Substitutions in a nanobody designed against a Cu-Zn superoxide dismutase

The target was a Cu-Zn superoxide dismutase from Bacteroidota, a member of the enzyme family that converts superoxide to oxygen and hydrogen peroxide. The site comprised a patch of strands and the neighboring loops.

Target sequence: MAMAQHAEARFAGTTADTTVDGSAIFDVTNGKVTMKLDITVPKRAGKTVAVHFHQHGDCGNKGEMAHGHWNPTNKDHGKWGSSSFHSGDIGNIALDKDGKGTFSVETDLWTLGGDTTTNILGKSIIVHSGVDDYKTQPTGNSGSRIGCAVINKQ

Starting nanobody (VHH): QVQLQESGGGSVQAGGSLRLSCVASGSFSRVFEWDWYRQAPGKQRELVAGILDGGITFYGDFVKGRFTISRDNAKNTVYLQMDSLKPEDTAVYYCAALVRGRDGTQRWYWGHGTQVTVSS

Predicted starting complex, target first:
Amino acid sequence: MAMAQHAEARFAGTTADTTVDGSAIFDVTNGKVTMKLDITVPKRAGKTVAVHFHQHGDCGNKGEMAHGHWNPTNKDHGKWGSSSFHSGDIGNIALDKDGKGTFSVETDLWTLGGDTTTNILGKSIIVHSGVDDYKTQPTGNSGSRIGCAVINKQ
Amino acid sequence: QVQLQESGGGSVQAGGSLRLSCVASGSFSRVFEWDWYRQAPGKQRELVAGILDGGITFYGDFVKGRFTISRDNAKNTVYLQMDSLKPEDTAVYYCAALVRGRDGTQRWYWGHGTQVTVSS
């Protein structure tokens, strides 16, 4: 059982004309995983973008190779922290006037290694062009995939 | 530190109205999104409504136009106007907010809930 203490996902845009930069950094403390997400999306400055974990760590074909949301508990998409949401349903992240957004969450839903129902290594993180409505299945009507990163152990 | 506090719950007869409020206090620079959720005994928590910084709103399917979410950014407060209440609306109502702290990092916070009881 190979358990990591740190992981990182580095973002790139899904097309040549879309810039999405930054990273998600994961650390384990007291049996929980903390994600610190730091993204820059200049074309969405002053707006909100949705962020979700996806099943496959493959950013190819404009992010389509990531397939659907990572859904290890077989629940509907929803708002993080409600009674029904995917384990990677990060949701809406606001961007400042320079297109920068910083977000943090700590959870016991994730591990860095181990059981497939919690292991986030090898999953992808998708930044969407629009907002998550927290109810439309399966993605919250979040729009196109504009940024992608793969979660790798460090 | 950010705290959310709901108020405005209470008891009302079917067909009546209530207005819920939730205020954010503590150390933060901005609230980007407000949501209301509810949880009835023996039921799962469910989305009631949400409102984004730019004013875009969304509602759970069961609302069917009976509730209206609004916000007052100057007061760091979200409201839920609940009209045409039914016994099925009996639940604890929770607010949640996406809040940027003084360190620049956004986090989700949840309130403690306020009880709404609708009698037939």
């Amino acid at each position: 059982m190979a358990m990591a203490q740190h992981a990182e996902a580095r973002f790139a845009g899904t097309t040549a004309d879309t810039t999405v930069d930054g990273s998600a950094i994961f650390d384990v403390t007291n049996g929980k995983v903390t994600m610190k997400l730091d993204i820059t999306v200049p074309k969405r400055a002053g707006k909100t973008v949705a962020v979700h974990f996806h099943q496959h760590g493959d950013c190819g074909n404009k992010g389509e190779m990531a397939h659907g949301h990572w859904n290890p508990t077989n629940k509907d998409h929803g708002k993080w922290g409600s009674s029904s949401f995917h384990s990677g349903d990060i949701g809406n992240i606001a961007l400042d006037k320079d297109g920068k957004g910083t977000f943090s969450v700590e959870t016991d839903l994730w591990t860095l290694g181990g059981d497939t129902t919690t292991n986030i290594l090898g999953k992808s993180i998708i930044v969407h062009s629009g907002v998550d409505d927290y109810k439309t299945q399966p993605t919250g009507n979040s729009g196109s995939r504009i940024g992608c990163a793969v979660i790798n152990k460090q | 530190q950010v705290q959310l506090q709901e108020s405005g719950g209470g008891s009302v007869q079917a067909g009546g109205s209530l207005r819920l409020s939730c205020v954010a206090s503590g150390s933060f620079s901005r609230v980007f999104e407000w949501d209301w959720y509810r949880q009835a005994p023996g039921k799962q928590r469910e989305l009631v409504a949400g409102i984004l910084d730019g004013g875009i709103t969304f509602y759970g399917d069961f609302v069917k136009g009976r509730f209206t979410i609004s916000r007052d950014n100057a007061k760091n407060t979200v409201y839920l106007q609940m009209d045409s209440l039914k016994p099925e609306d009996t639940a604890v109502y929770y607010c949640a907010a996406l809040v940027r702290g003084r360190d620049g990092t956004q986090r989700w916070y949840w309130g403690h809930g306020t009880q709404v009881t609708v009698s037939s």

All structures and binding outcomes were computer predictions, not measurements. Numbering is sequential along each chain, and residues are the binder's unless labeled as the target's. Each trial was built on and compared with the best design so far, called the parent.

Trial 1 combined p.Asp35Glu, p.Gln106Gly and p.Arg107Lys. Asp35 in CDR1 formed a salt bridge with target Lys79. In CDR3, Gln106 hydrogen-bonded to the backbone of target Ala94, Thr102 and Ser104, while Arg107 grazed that serine. The variant was dropped, with far worse predicted binding. No reliable complex emerged, possibly because glycine removed the glutamine side chain's bonds and loosened the backbone pairing.

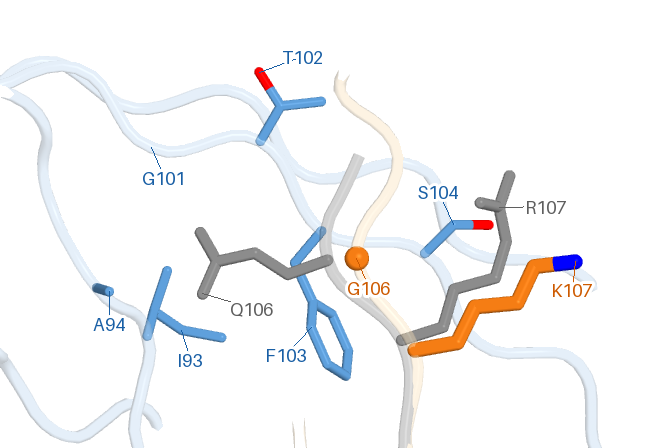
Substitutions p.Gln106Gly and p.Arg107Lys overlaid on the parent's pose, with old side chains gray, new ones orange and target residues, including Ala94, Thr102 and Ser104, blue. In every panel, a dashed line is a polar contact in that particular model; a bond that most other predictions lack is treated as absent in the text.

Trial 2 paired p.Leu52Asp with p.Trp108Thr. Leu52 in CDR2 brushed target Asn92 and Val131, and Trp108 in CDR3 lay against target Lys79 and Phe103. The pair rendered the binder far less potent in the prediction. Its placement became uncertain, plausibly because small polar side chains replaced two hydrophobic ones.

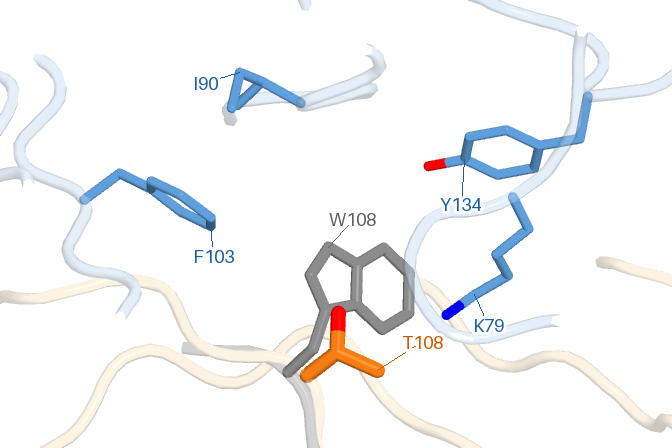
Substitution p.Trp108Thr overlaid on the parent's pose, near target Lys79, Ile90 and Phe103.

Trial 3 made p.Arg107Gly and p.Trp108Phe, changing the arginine beside target Ser104 and the tryptophan on target Lys79 and Phe103. Together they were computed to be highly unfavorable for binding. The model settled on no clear arrangement, perhaps reflecting a more flexible CDR3 with a smaller ring.

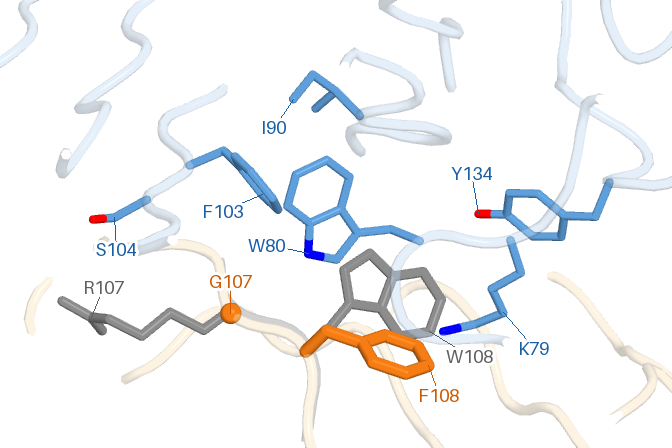
Substitutions p.Trp108Phe and p.Arg107Gly overlaid on the parent's pose, near target Lys79, Phe103 and Ser104.

Trial 4 introduced p.Asp35Tyr, at the salt bridge to target Lys79, and p.Phe58Pro, where CDR2 rested on target Tyr134. The model indicated a much stronger interface, and this variant became the parent. Tyr35 packed against target Lys79 and Pro58 against target Lys135. Framework Tyr37 gained a hydrogen bond to the backbone of target Trp80 and contact with target Gly81, while Trp108 lost contact with target Lys79. Rings can pack along a lysine's hydrocarbon stem, which may have improved the fit, although neither substitution was tested alone.

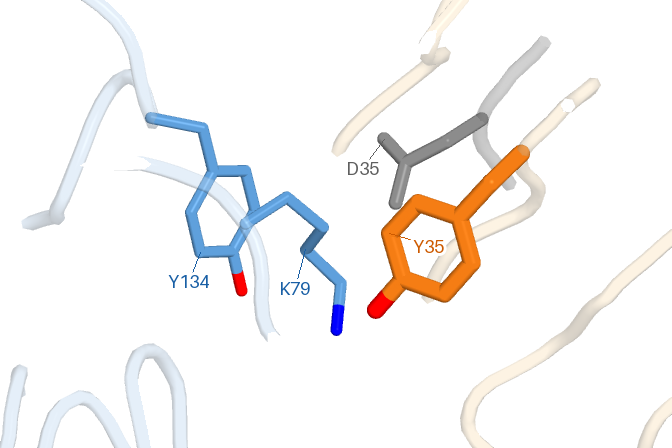
Substitution p.Asp35Tyr with target Lys79 and Tyr134.

Trial 5 combined p.Tyr35Asp, p.Val99Ile and p.Trp108Phe. Tyr35 touched target Lys79, Val99 in CDR3 had no persistent partner, and Trp108 sat among target Trp80, Ile90, Phe103 and Val105. The predicted interaction was essentially unaffected, and the parent was retained. Asp35 restored the salt bridge, Ile99 stayed unengaged, and Phe108 reached the same cluster except for target Val105. New contacts, including a salt bridge from Glu33 in CDR1 to target Lys79, may have offset the losses.

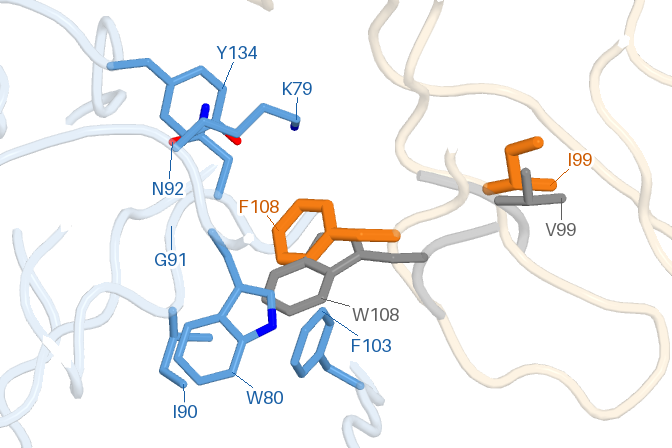
Substitutions p.Trp108Phe and p.Val99Ile with target Trp80, Ile90 and Phe103.

Trial 6 made p.Leu52Pro and p.Tyr59Leu in CDR2. In this parent Leu52 lay against target Tyr134, and the Tyr59 backbone hydrogen-bonded to target Lys135. The variant was expected to lose much of its affinity. Neither new residue held a contact, and Glu33 lost its hydrogen bonds to target Asn92 and Tyr134, suggesting a disturbance that spread beyond CDR2.

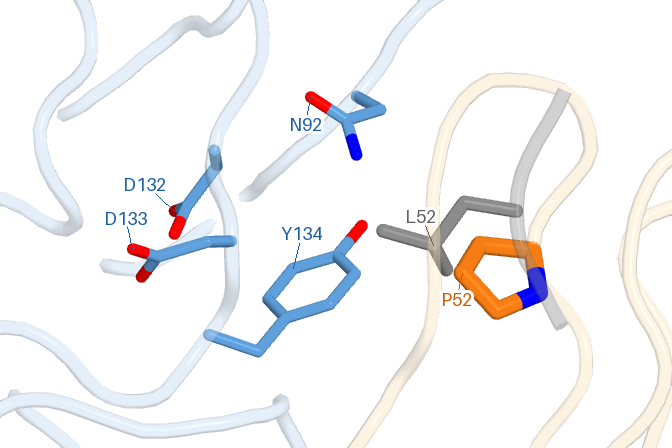
Substitution p.Leu52Pro with target Asn92, Asp133 and Tyr134.

Trial 7 introduced p.Leu52Val, p.Pro58Glu and p.Arg107Ser. Leu52 and Pro58 met target Tyr134 and Lys135, respectively, and Arg107 skimmed target Phe103 and Ser104. This variant was discarded, as its modelled binding was far poorer. Without a dependable structure, the cause could not be traced.

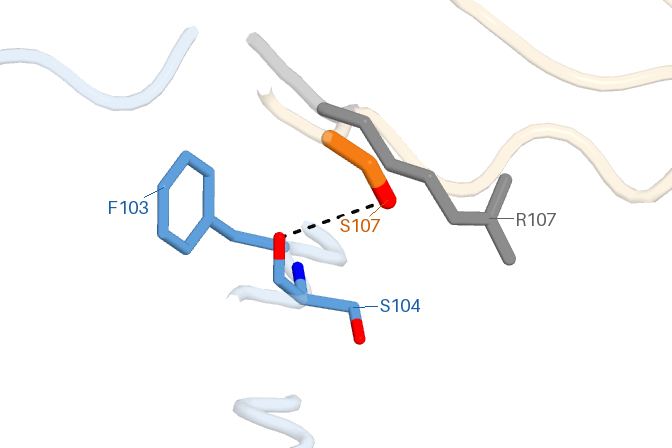
Substitution p.Arg107Ser with target Phe103 and Ser104.

Trial 8 paired p.Gln106Glu with p.Arg107His, altering the glutamine bonded to the target's strand backbone and its lightly engaged neighbor. The substitutions were predicted to make the binder much less potent, and no convincing complex formed. Glutamate lacks glutamine's side-chain hydrogen-bond donor, so it may have placed an unsatisfied charge beside target carbonyls.

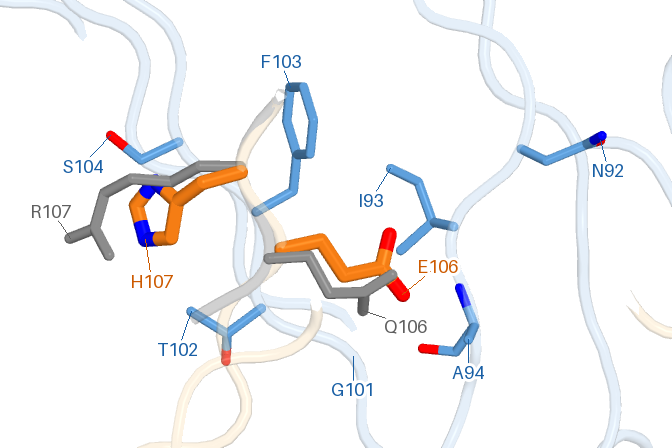
Substitutions p.Gln106Glu and p.Arg107His overlaid on the parent's pose, near target Ala94, Thr102, Phe103 and Ser104.

Trial 9 combined p.Tyr35Asp, p.Leu52Ala and p.Trp108Tyr, at positions touching target Lys79, target Tyr134 and the target's hydrophobic cluster, respectively. The set was strongly unfavorable for predicted binding and left the docking unresolved. Shrinking three packing residues at once may have removed too much nonpolar surface.

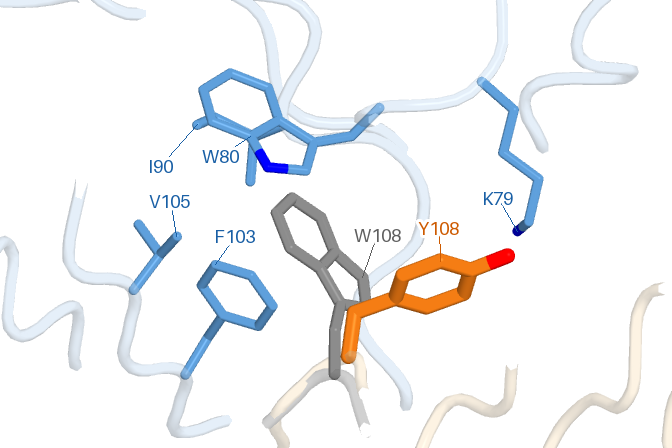
Substitution p.Trp108Tyr with target Trp80, Ile90, Phe103 and Val105.

Trial 10 made p.Tyr35Asp and p.Arg100Val. Tyr35 rested on target Lys79, whereas Arg100 in CDR3 had no lasting target contact. According to the model, the interface weakened greatly. Asp35 regained its salt bridge, Val100 found no partner, and Tyr37 lost its hold on target Trp80 and Gly81. The same reversion and Tyr37 losses had been tolerated in trial 5, so they alone did not explain the decline.

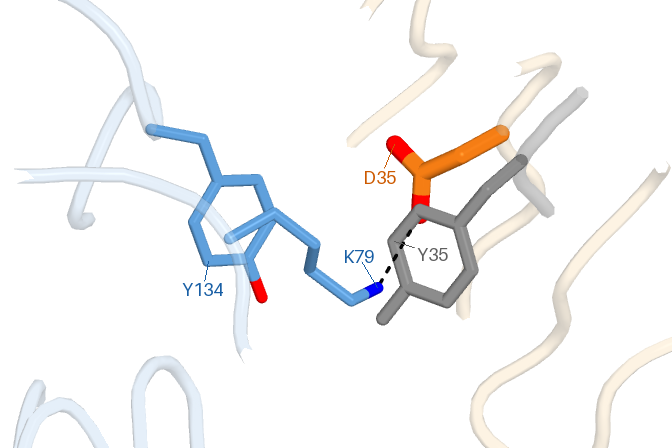
Substitution p.Tyr35Asp with target Lys79 and Tyr134.

Trial 11 paired p.Asp53Thr with p.Trp108Phe. Asp53 in CDR2 grazed target Thr48, and Trp108 occupied the hydrophobic cluster. The computed interaction suffered severely, with no trustworthy placement. Because Phe108 had been accommodated in trial 5, its effect probably depended on the accompanying changes, or Thr53 carried the cost.

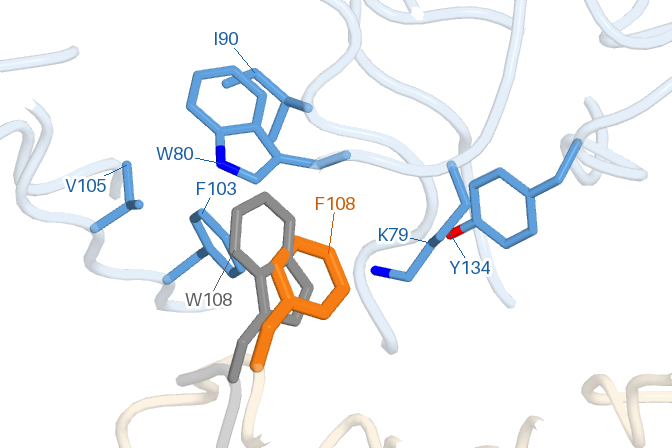
Substitution p.Trp108Phe with target Trp80, Ile90, Phe103 and Val105.

Trial 12 introduced p.Leu52Arg, p.Gly104Thr and p.Gln106Thr. Leu52 contacted target Tyr134, Gly104 in CDR3 brushed target Thr102, and Gln106 bonded to the target's strands. The variant was predicted to lose affinity sharply and had no well-defined binding mode. Threonine may have been too short to replace glutamine, or arginine ill suited to a packing position.

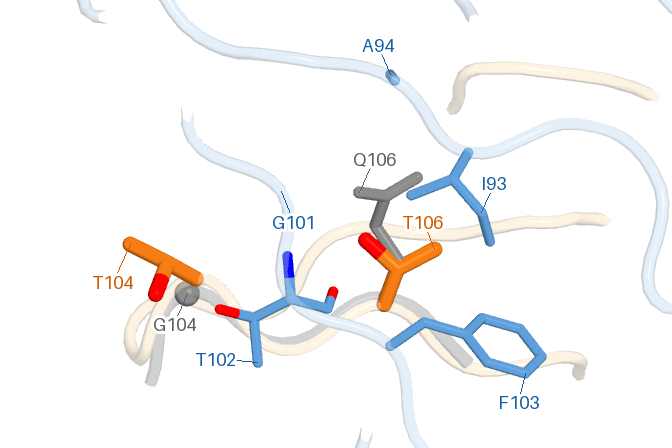
Substitutions p.Gln106Thr and p.Gly104Thr overlaid on the parent's pose, near target Ala94, Thr102 and Phe103.

Trial 13 made p.Leu52Val, next to target Tyr134, and p.Thr105Arg, where CDR3 lay along target Thr102, Phe103 and Ser104. The variant was rejected for far weaker predicted binding. Arg105 added hydrogen bonds and a salt bridge to target Asp38, but Val52 no longer packed against target Tyr134, and Glu33 and Tyr37 lost their bonds to target Tyr134 and Trp80, respectively. Losses at the target's loops apparently outweighed the new polar contacts.

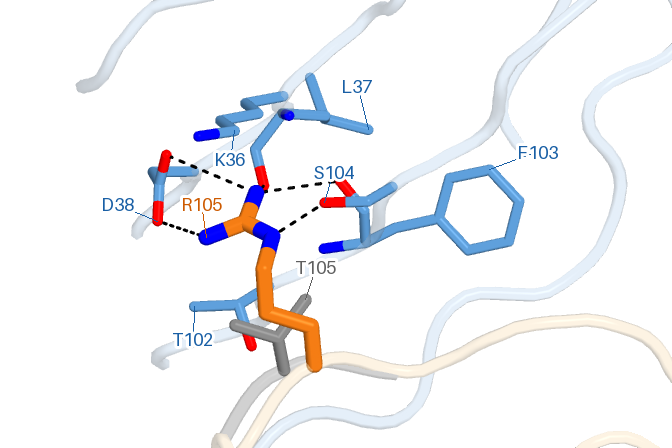
Substitution p.Thr105Arg with target Lys36, Leu37, Asp38 and Ser104.

Trial 14 paired p.Phe32Leu with p.Tyr59Asn. Phe32 in CDR1 covered target Ala94, and the Tyr59 backbone bonded to target Lys135. The changes left the modelled binder far less potent. Both new residues made only glancing contacts, and Glu33 lost its bonds to target Asn92 and Tyr134, suggesting that one or both old rings had helped position it.

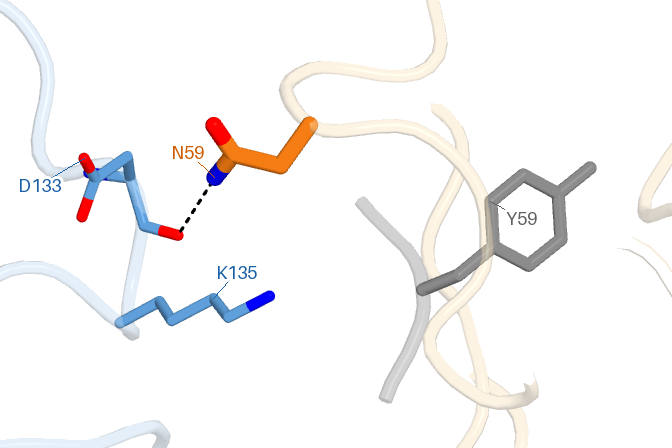
Substitution p.Tyr59Asn near target Asp133 and Lys135, with the parent overlaid on the variant's pose.

Trial 15 combined p.Phe32Leu, p.Leu52Tyr and p.Trp108Ile, at the contacts with target Ala94, target Tyr134 and the hydrophobic cluster. The combination was very unfavorable for computed binding and yielded no credible complex. All three replacements offered nonpolar surface, so shape and size probably mattered too.

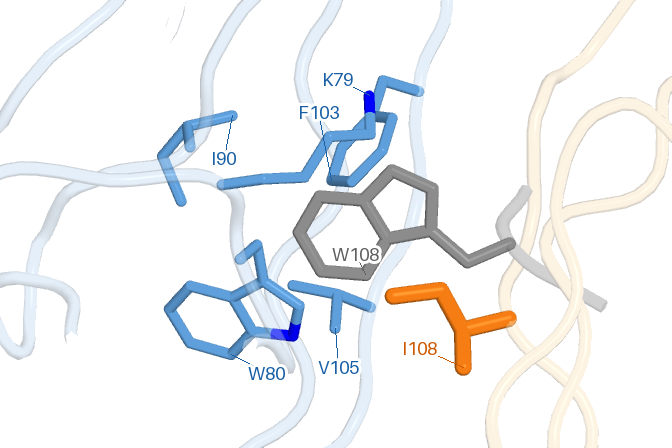
Substitution p.Trp108Ile with target Trp80, Ile90, Phe103 and Val105.

Trial 16 introduced p.Tyr59Phe, p.Gly104Asp and p.Thr105Asn. Tyr59 bonded to target Lys135, while Gly104 and Thr105 bordered the strand carrying target Thr102. The model reported a much weaker interface. Phe59 kept the backbone bond and Asn105 added hydrogen bonds to the strand, but the binder shifted and Tyr37 released target Trp80 and Gly81. Asp104 lay close to target Asp96, making charge repulsion a plausible contributor.

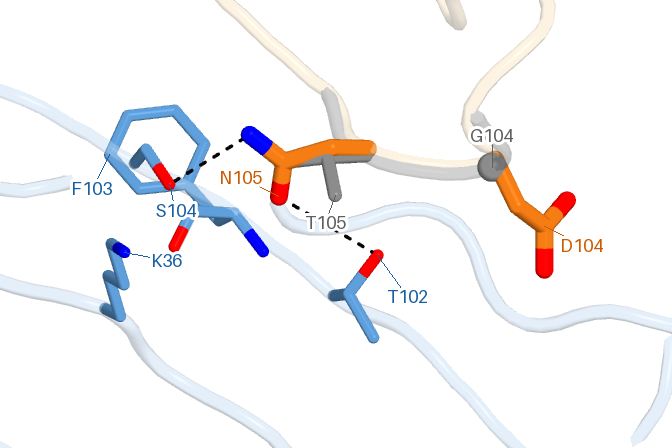
Substitutions p.Thr105Asn and p.Gly104Asp with target Lys36, Thr102, Phe103 and Ser104.

Trial 17 combined p.Asp53Glu, p.Tyr59Ala and p.Gly104Arg. Asp53 and Gly104 lightly touched target Thr48 and Thr102, respectively, and Tyr59 bonded to target Lys135. The predicted interaction benefited, and this variant became the parent. Arg104 formed a salt bridge with target Asp96, whereas Glu53 had no stable partner, Ala59 only grazed target Lys135, and Pro58 lost its packing there. The new charge pair was the likeliest source of the gain, consistent with trial 16, but it was not isolated.

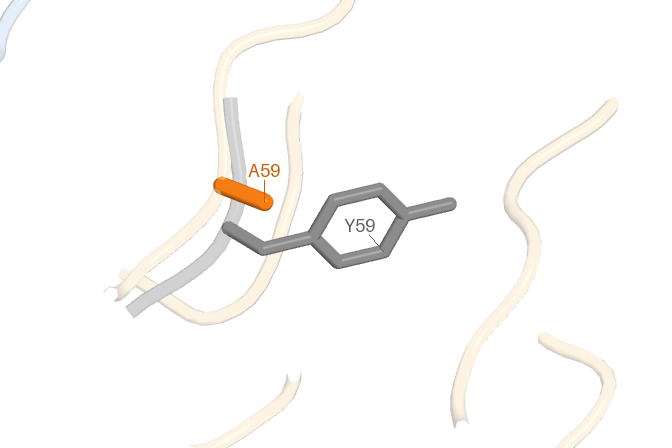
Substitution p.Tyr59Ala, with no target residue near enough to be drawn.

The trial 17 variant was the best overall. It carried p.Asp35Tyr, p.Asp53Glu, p.Phe58Pro, p.Tyr59Ala and p.Gly104Arg, had a confidently modelled interface, and was predicted to bind far better than the starting design.

Final sequence: QVQLQESGGGSVQAGGSLRLSCVASGSFSRVFEWYWYRQAPGKQRELVAGILEGGITPAGDFVKGRFTISRDNAKNTVYLQMDSLKPEDTAVYYCAALVRGRDRTQRWYWGHGTQVTVSS

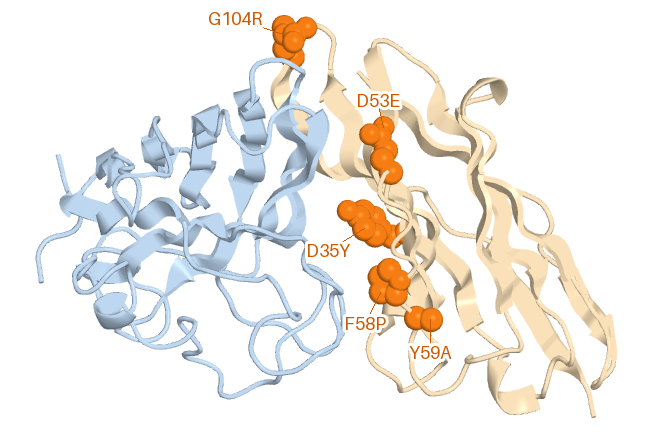
The whole final complex, with the target pale blue, the binder pale orange and side chains that differ from the start as orange spheres.

Since substitutions always came in groups, preferences at single positions remained inferences. Along the target's strands, the predictions favored a positive charge at binder position 104 facing target Asp96, a compact threonine at 105, a glutamine at 106 bonding to the target backbone, and a large aromatic at 108, preferably tryptophan, against target Trp80, Ile90, Phe103 and Val105. Phe32 and Leu98 completed this packing. Toward the target's loops, they favored Glu33 bonding to target Asn92 and Tyr134, leucine at 52 against that tyrosine, and Tyr35 on target Lys79 together with Pro58. Framework Tyr37, Gln44, Arg45 and Leu47 lined target residues 79 to 83, and Asp61 paired with target Lys135, while position 59 did not require a ring. The predictions disfavored every variant that replaced Phe32, Leu52, Thr105, Gln106 or Arg107, put an acid at 104, or left 108 without an aromatic side chain.